Biochemist: How does a binder grip a surface where exposed aromatic and aliphatic side chains lie among charges of both signs? That is the problem at this site on a carboxypeptidase regulatory-like domain-containing protein from Bdellovibrionota.

The target is: MKFVLFLLLFTLGAHASDSTIEGKVSIPADCSKKAMVWLSLDKENYKERLLLMHTEVPQGGTYRFYVKPGNYQVRASDESGCEFMKRVQVKGPQIENIQLVKK

The starting nanobody is: DVQLVESGGGLVQAGGSLRVSCAASGRIFSIAAIGWFRQAPGKEREFVAAILWFFGNTYYADSVKGRFTISRDSAKNTVYLQMNSLKPEDTAVYYCAASTRSIVNLVGRADEYNYWGQGTQVTVSS

Computed backbone of the complex, before any changes:
Amino acid sequence: MKFVLFLLLFTLGAHASDSTIEGKVSIPADCSKKAMVWLSLDKENYKERLLLMHTEVPQGGTYRFYVKPGNYQVRASDESGCEFMKRVQVKGPQIENIQLVKK
Amino acid sequence: DVQLVESGGGLVQAGGSLRVSCAASGRIFSIAAIGWFRQAPGKEREFVAAILWFFGNTYYADSVKGRFTISRDSAKNTVYLQMNSLKPEDTAVYYCAASTRSIVNLVGRADEYNYWGQGTQVTVSS
Repeated sequence: MKFVLFLLLFTLGAHASDSTIEGKVSIPADCSKKAMVWLSLDKENYKERLLLMHTEVPQGGTYRFYVKPGNYQVRASDESGCEFMKRVQVKGPQIENIQLVKK
Repeated sequence: DVQLVESGGGLVQAGGSLRVSCAASGRIFSIAAIGWFRQAPGKEREFVAAILWFFGNTYYADSVKGRFTISRDSAKNTVYLQMNSLKPEDTAVYYCAASTRSIVNLVGRADEYNYWGQGTQVTVSS
């Protein structure tokens, strides 16, 4: 059947989104109204994939990244110097709420 | 629309030190990473070092690890490459590059970077 070969491609694609990391972004009033949220694998070797990704999120908004299980860094920053950082081990769907703080 | 301006290149004796700078302007909030690449005459461009813009993780090519240090001054939106124990083999034009891509996988690959500076010449004499 001509479409059976396409099913094998779908199963390969399914392995790329085994889990999620998502959450709500809280930005204090004396920071900016939006922040950039970053995700990266916690790797030191430049020859390894980092999966460095980002998305812009307004105050009270949510973010979501589709990732494989692994050890990650979640970071957020705004233009006023407020920030957040946490190392996260992702084993399954993960909630990581972000609270920026002024430094 | 990110602009990058390198400075600080010059002539230095082997064993000496030099710091090159990369000043970023424009939409700097969207920068994922800054990388330094170098190209010697007749050779392909090669990766030197990279820094994740907001969070400071650093990466080095094996040939410069322990000798070169990449850093960022967030107040000036400037990335530095401190080059110590310089060798004649380090002679090249040094380019800074920025990636504003939504996903960056391999910080050592030039095709991950969509903005490039003009380059600055570093010459190491024996």

Structural biologist: Every structure and binding effect here is a computational prediction, not a measurement. Numbering runs sequentially along each chain, with no antibody scheme. The binder's CDR1 and CDR2 cover the target's strand residues Met36, Trp38 and Arg75, while CDR3 pairs with its backbone at Leu50, Leu52 and His54. CDR2 and CDR3 also meet the target loop around Tyr46. Each mutant is built on, and compared with, the best so far, our working design.

Biochemist: Tell me plainly whether I103S, in CDR3, helps or harms binding.

Structural biologist: It harms predicted binding. The binder's Ile103 packs against the target's Met53, and with serine the complex cannot be modelled reliably. A small, flexible, polar residue may be a poor support for this stretch of the loop.

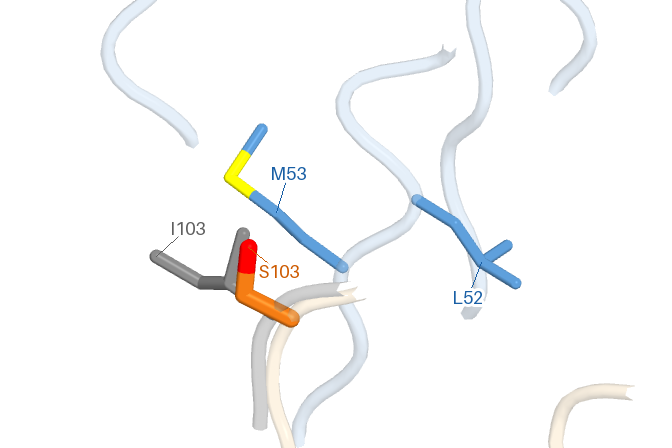
I103S beside the target's Leu52 and Met53, with the old side chain gray, the new one orange and target residues blue. These views use one predicted model apiece and draw its polar contacts as dashes; the text follows the consensus of the predictions, so the two can differ.

Biochemist: Is it true that F29N, in CDR1, would leave binding unaffected?

Structural biologist: No, binding is predicted to drop. The binder's Phe29 lies across the target's Met36, Ser77, Asp78 and Glu79. Asparagine offers only a hydrogen bond to Glu79, which probably cannot repay the loss of a broad ring.

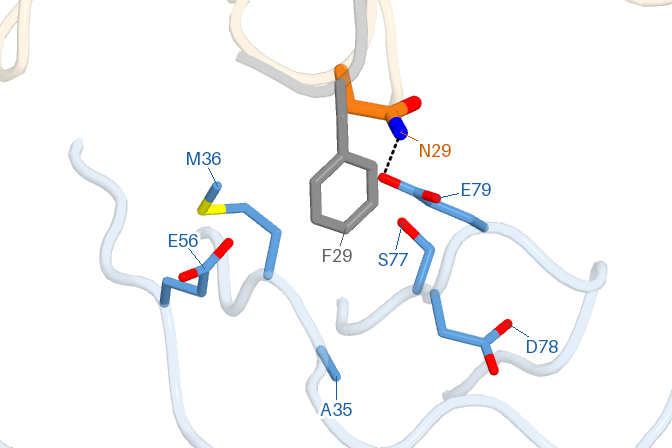
F29N with the target's Met36, Ser77, Asp78 and Glu79.

Biochemist: Can you tell me whether G108R, in CDR3, damages the interface?

Structural biologist: No, predicted binding holds about level, though without a gain the mutation is not kept. Gly108 only grazes the target's Tyr46, whereas arginine forms a salt bridge with its Glu48. Meanwhile the binder's Phe47 and Tyr59 come away from Tyr46, and Tyr59 loses its hydrogen bond to the target's Lys43 backbone. Gain and losses seem to cancel.

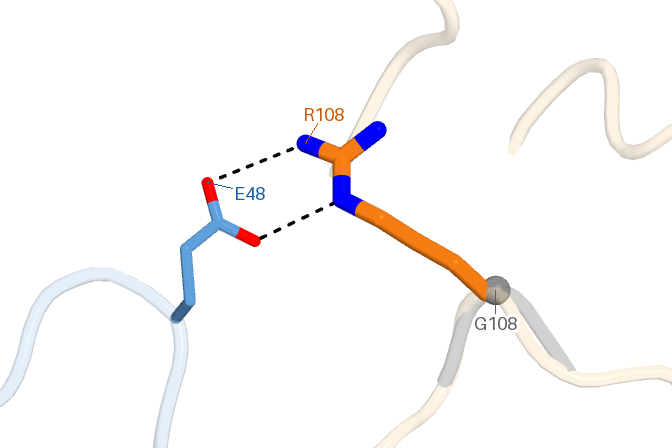
G108R and the target's Glu48, with the old binder laid onto the new pose.

Biochemist: Do F55H, N105A and V107S together help or harm?

Structural biologist: They harm, by the prediction. In the working design, Phe55 of CDR2 rests on the target's Trp38 and Arg75. In CDR3, Asn105 pairs backbones with the target's Leu50, and Val107 touches its Tyr46 and Leu50. The mutant has no trustworthy placement. Making two nonpolar contacts more polar could be the cause, but no single mutation can be blamed.

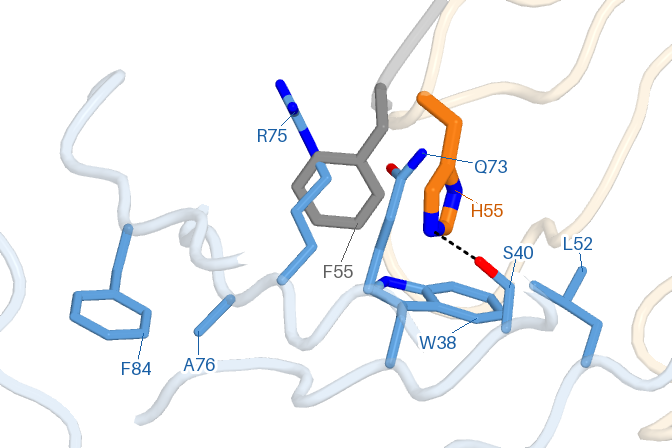
F55H near the target's Trp38, Leu52 and Arg75.

Biochemist: Would A32W, in CDR1, leave binding as it is?

Structural biologist: No, predicted binding falls sharply. The binder's Ala32 fits against the target's Trp38 and Leu52, and tryptophan leaves no convincing complex. I infer that there is room for a methyl group here, but not for an indole.

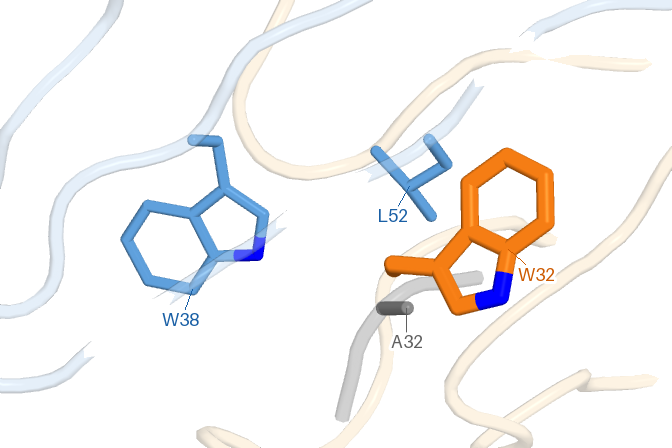
A32W next to the target's Trp38 and Leu52.

Biochemist: Does combining I31N, Y59Q and N105P damage the interface?

Structural biologist: Yes, modelled binding suffers badly, and the binder's position becomes uncertain. Its Ile31, in CDR1, only brushes the target's Trp38. But Tyr59, in CDR2, hydrogen-bonds to the target's Lys43 backbone and lies on Glu44, Asn45, Tyr46 and Leu50. Glutamine removes that ring, while proline at 105 lacks an amide hydrogen and may upset the backbone pairing. Their effects cannot be separated.

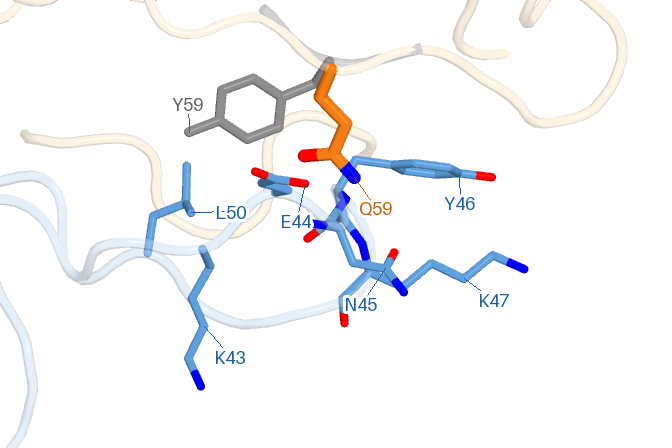
Y59Q by the target's Lys43, Glu44, Tyr46 and Leu50, with the mutant laid onto the earlier design's pose.

Biochemist: Plainly, does N105E help or harm?

Structural biologist: It harms predicted binding. Glutamate keeps the backbone hydrogen bond to the target's Leu50 and adds a salt bridge to its Arg49. The binder's Arg27 also pairs with the target's Glu56, and the one loss is Tyr59's packing on Leu50. These contacts don't readily explain the drop, so new salt bridges are no guarantee of improvement.

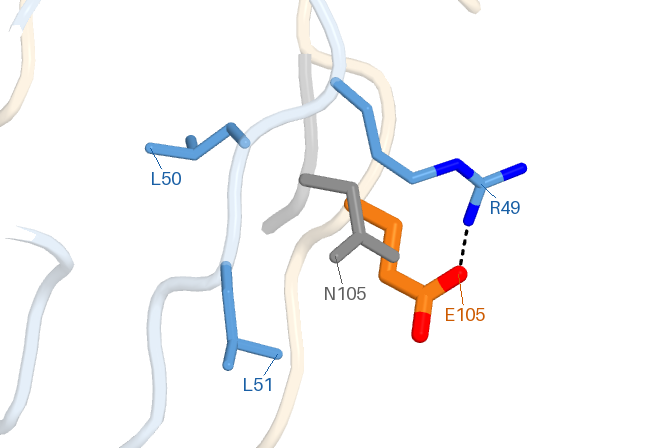
N105E with the target's Arg49, Leu50 and Leu51.

Biochemist: Is it true that F55Y would make no difference?

Structural biologist: No, binding is expected to drop. Tyrosine adds just a hydroxyl to the ring that sits on the target's Trp38 and Arg75, yet no dependable binding mode emerges. Perhaps the hydroxyl has neither room nor a partner there.

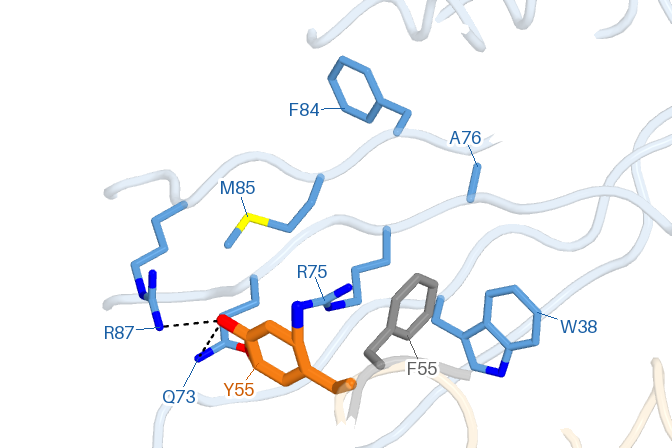
F55Y among the target's Trp38, Gln73, Arg75 and Phe84.

Biochemist: Can you say whether F55W damages the interface?

Structural biologist: Yes, predicted binding suffers, again without a settled pose. Tryptophan is larger than phenylalanine and brings a polar NH toward the target's Trp38 and Arg75. Taken with tyrosine and the histidine-containing mutant, this suggests the spot suits a plain phenyl ring, not just any aromatic.

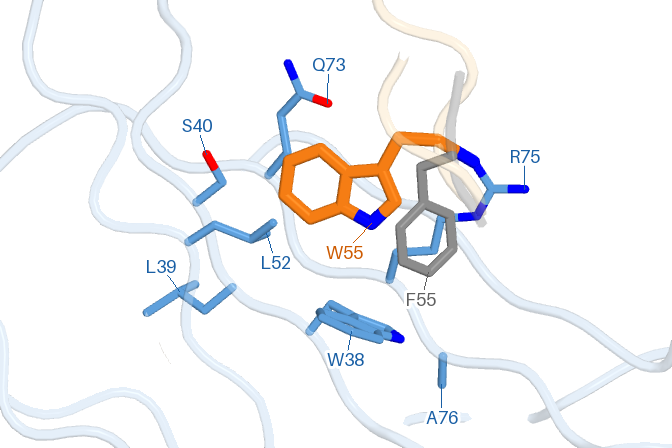
F55W near the target's Trp38, Leu52 and Arg75.

Biochemist: Does Y59R alone help or harm?

Structural biologist: It harms predicted binding severely. The binder's Tyr59 presents a flat face to the target's Tyr46 and Leu50, and with arginine the docking is unresolved. A flexible, charged chain probably cannot replace that surface, even with the target's Glu44 nearby.

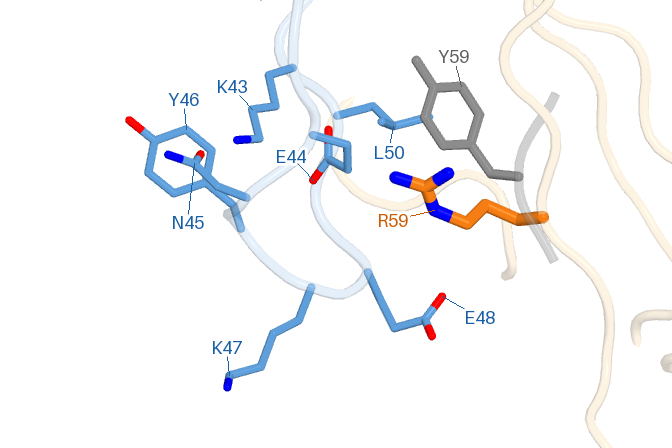
Y59R against the target's Lys43, Glu44, Tyr46 and Leu50.

Biochemist: Would F54R, Y59I and S102D together leave binding unaffected?

Structural biologist: No, computed binding drops steeply, and no credible arrangement remains. The binder gives up its Phe54 ring on the target's Trp38 and its Tyr59 ring on the Tyr46 loop. It also puts a charge at 102, whose backbone bonds to the target's His54. Losing the rings is a plausible cause, but the blame cannot be apportioned.

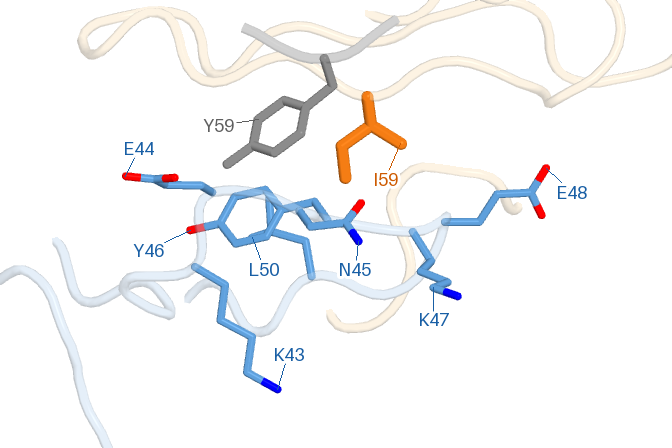
Y59I with the target's Glu44, Asn45, Tyr46 and Leu50.

Biochemist: Could you tell me whether I103P damages the interface?

Structural biologist: No, it is predicted to benefit binding, and this mutant becomes the working design. Proline only skims the target's Leu52 and Met53, so isoleucine's packing on Met53 is dispensable. Next door, the binder's Ser102 now packs on the target's His54 and gains a hydrogen bond to its backbone, and the binder's Asn57 bonds to the target's Asp42. Proline may hold CDR3 in a shape suited to pairing, which serine would not do.

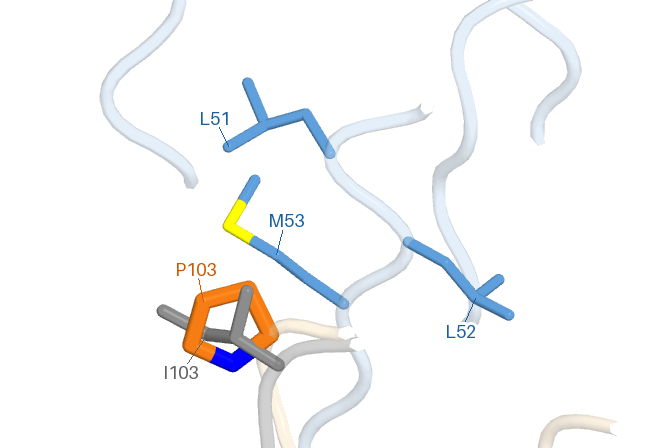
I103P beside the target's Leu51, Leu52 and Met53.

Biochemist: With Pro103 in place, does L106D, in CDR3, help or harm?

Structural biologist: It harms predicted binding greatly. The binder's Leu106 leans on the target's Glu48, and the aspartate mutant cannot be placed with any certainty. It likely trades nonpolar packing for repulsion between acids.

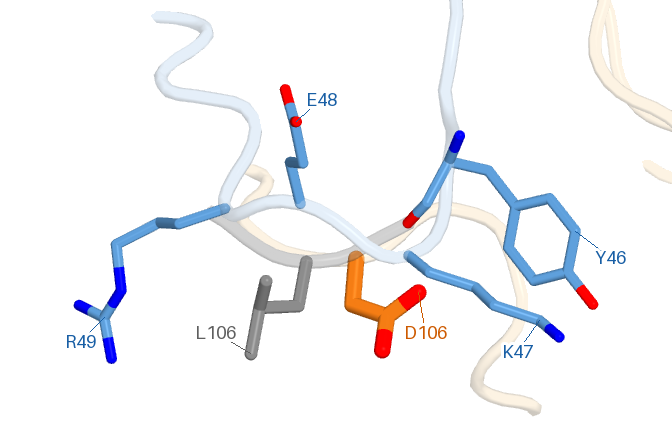
L106D by the target's Lys47, Glu48 and Arg49.

Biochemist: Is it true that L106F would leave binding unchanged?

Structural biologist: No, predicted binding rises, so Phe106 joins Pro103 in the working design. Where leucine meets only the target's Glu48, phenylalanine spreads over Lys47, Glu48 and Arg49. Those charged residues have nonpolar stems, which a broad ring can presumably cover without aspartate's charge penalty.

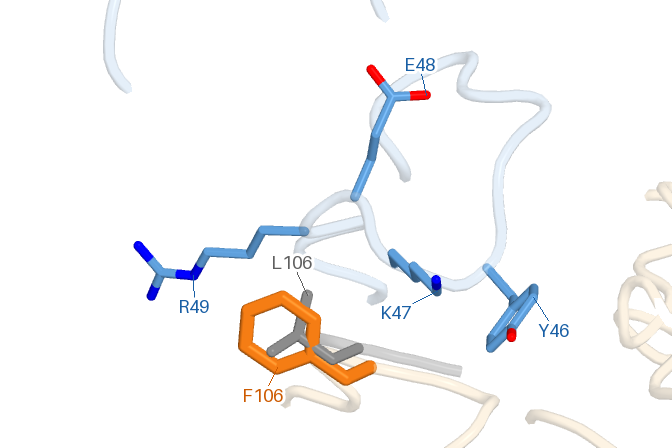
L106F by the target's Lys47, Glu48 and Arg49.

Biochemist: Does V104I, in CDR3, damage the interface?

Structural biologist: Yes, modelled binding suffers, so valine stays. Both residues pack on the target's Leu52 and bond to its backbone, and isoleucine even adds a backbone hydrogen bond to Leu51. The contacts don't account for the decline.

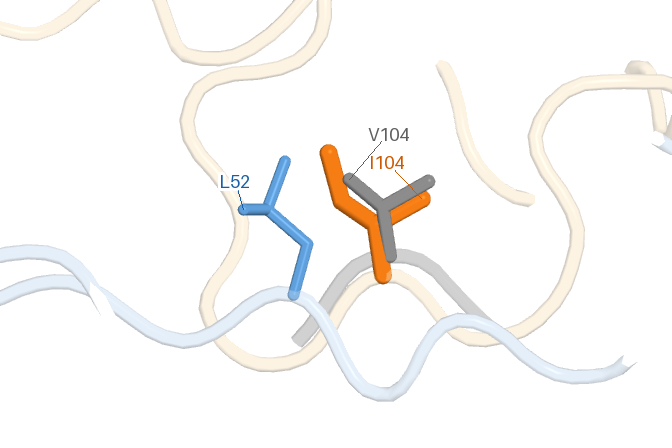
V104I against the target's Leu52.

Biochemist: Tell me whether N57D, Y59F and N105D together help or harm.

Structural biologist: They help predicted binding, and all are kept. In CDR2, residue 57 exchanges its current hydrogen bond with the target's Gln73 for a salt bridge with Arg75. Phe59 loses tyrosine's contacts with the target's Lys43 and Asn45 but stays on Glu44, Tyr46 and Leu50. Asp105 turns a hydrogen bond with the target's Arg49 into a salt bridge and extends the backbone pairing to Leu51. The binder's Phe29, Ala32 and Phe54 also change partners. Aspartate's shorter reach might fit better than glutamate's did at 105, but the backgrounds differ, and no mutation here can take sole credit.

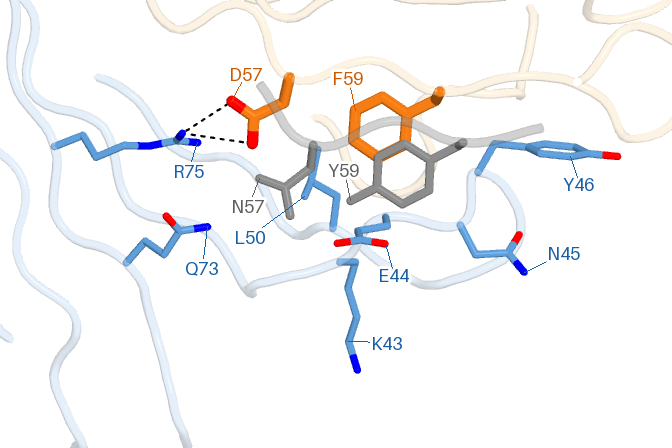
Y59F and N57D with the target's Glu44, Tyr46, Leu50, Gln73 and Arg75.

Biochemist: Which design comes out best overall?

Structural biologist: That one, carrying N57D, Y59F, I103P, N105D and L106F. It is predicted to bind far better than the start, with a confidently modelled interface.

Its sequence is: DVQLVESGGGLVQAGGSLRVSCAASGRIFSIAAIGWFRQAPGKEREFVAAILWFFGDTFYADSVKGRFTISRDSAKNTVYLQMNSLKPEDTAVYYCAASTRSPVDFVGRADEYNYWGQGTQVTVSS

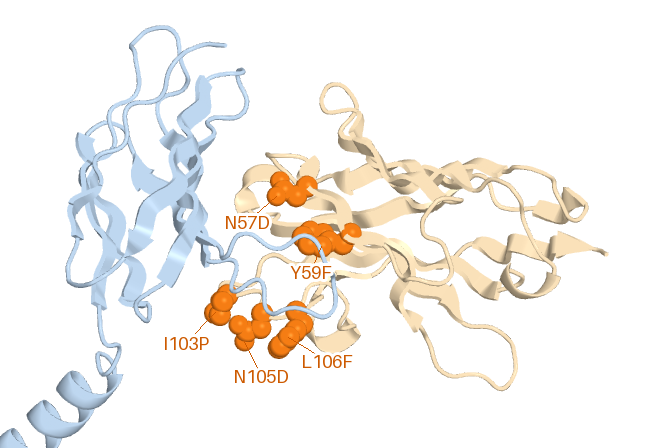
The whole final complex, with the target pale blue, the binder pale orange and side chains that differ from the start as orange spheres.

Biochemist: So what does this target want from a binder?

Structural biologist: The predictions favor aromatic rings around a well-shaped CDR3 that pairs with the target's backbone from Leu50 to His54. The binder's Phe29 covers the target's Met36 and Glu79, Phe54 and Phe55 meet Trp38, Phe59 lies on Tyr46 and Leu50, and Phe106 spans Lys47 to Arg49. In the binder's paired stretch they favor proline at 103 and valine at 104. Aspartates at 57 and 105, facing the target's Arg75 and Arg49, look useful, though the evidence comes only in combination with Phe59.

They argue against a bulky residue at binder position 32, tyrosine or tryptophan at 55, a small polar group at 29 or 103, losing the ring at 59, and an acid at 106. An added salt bridge is not enough in itself: charge seems to pay only where the surrounding packing survives.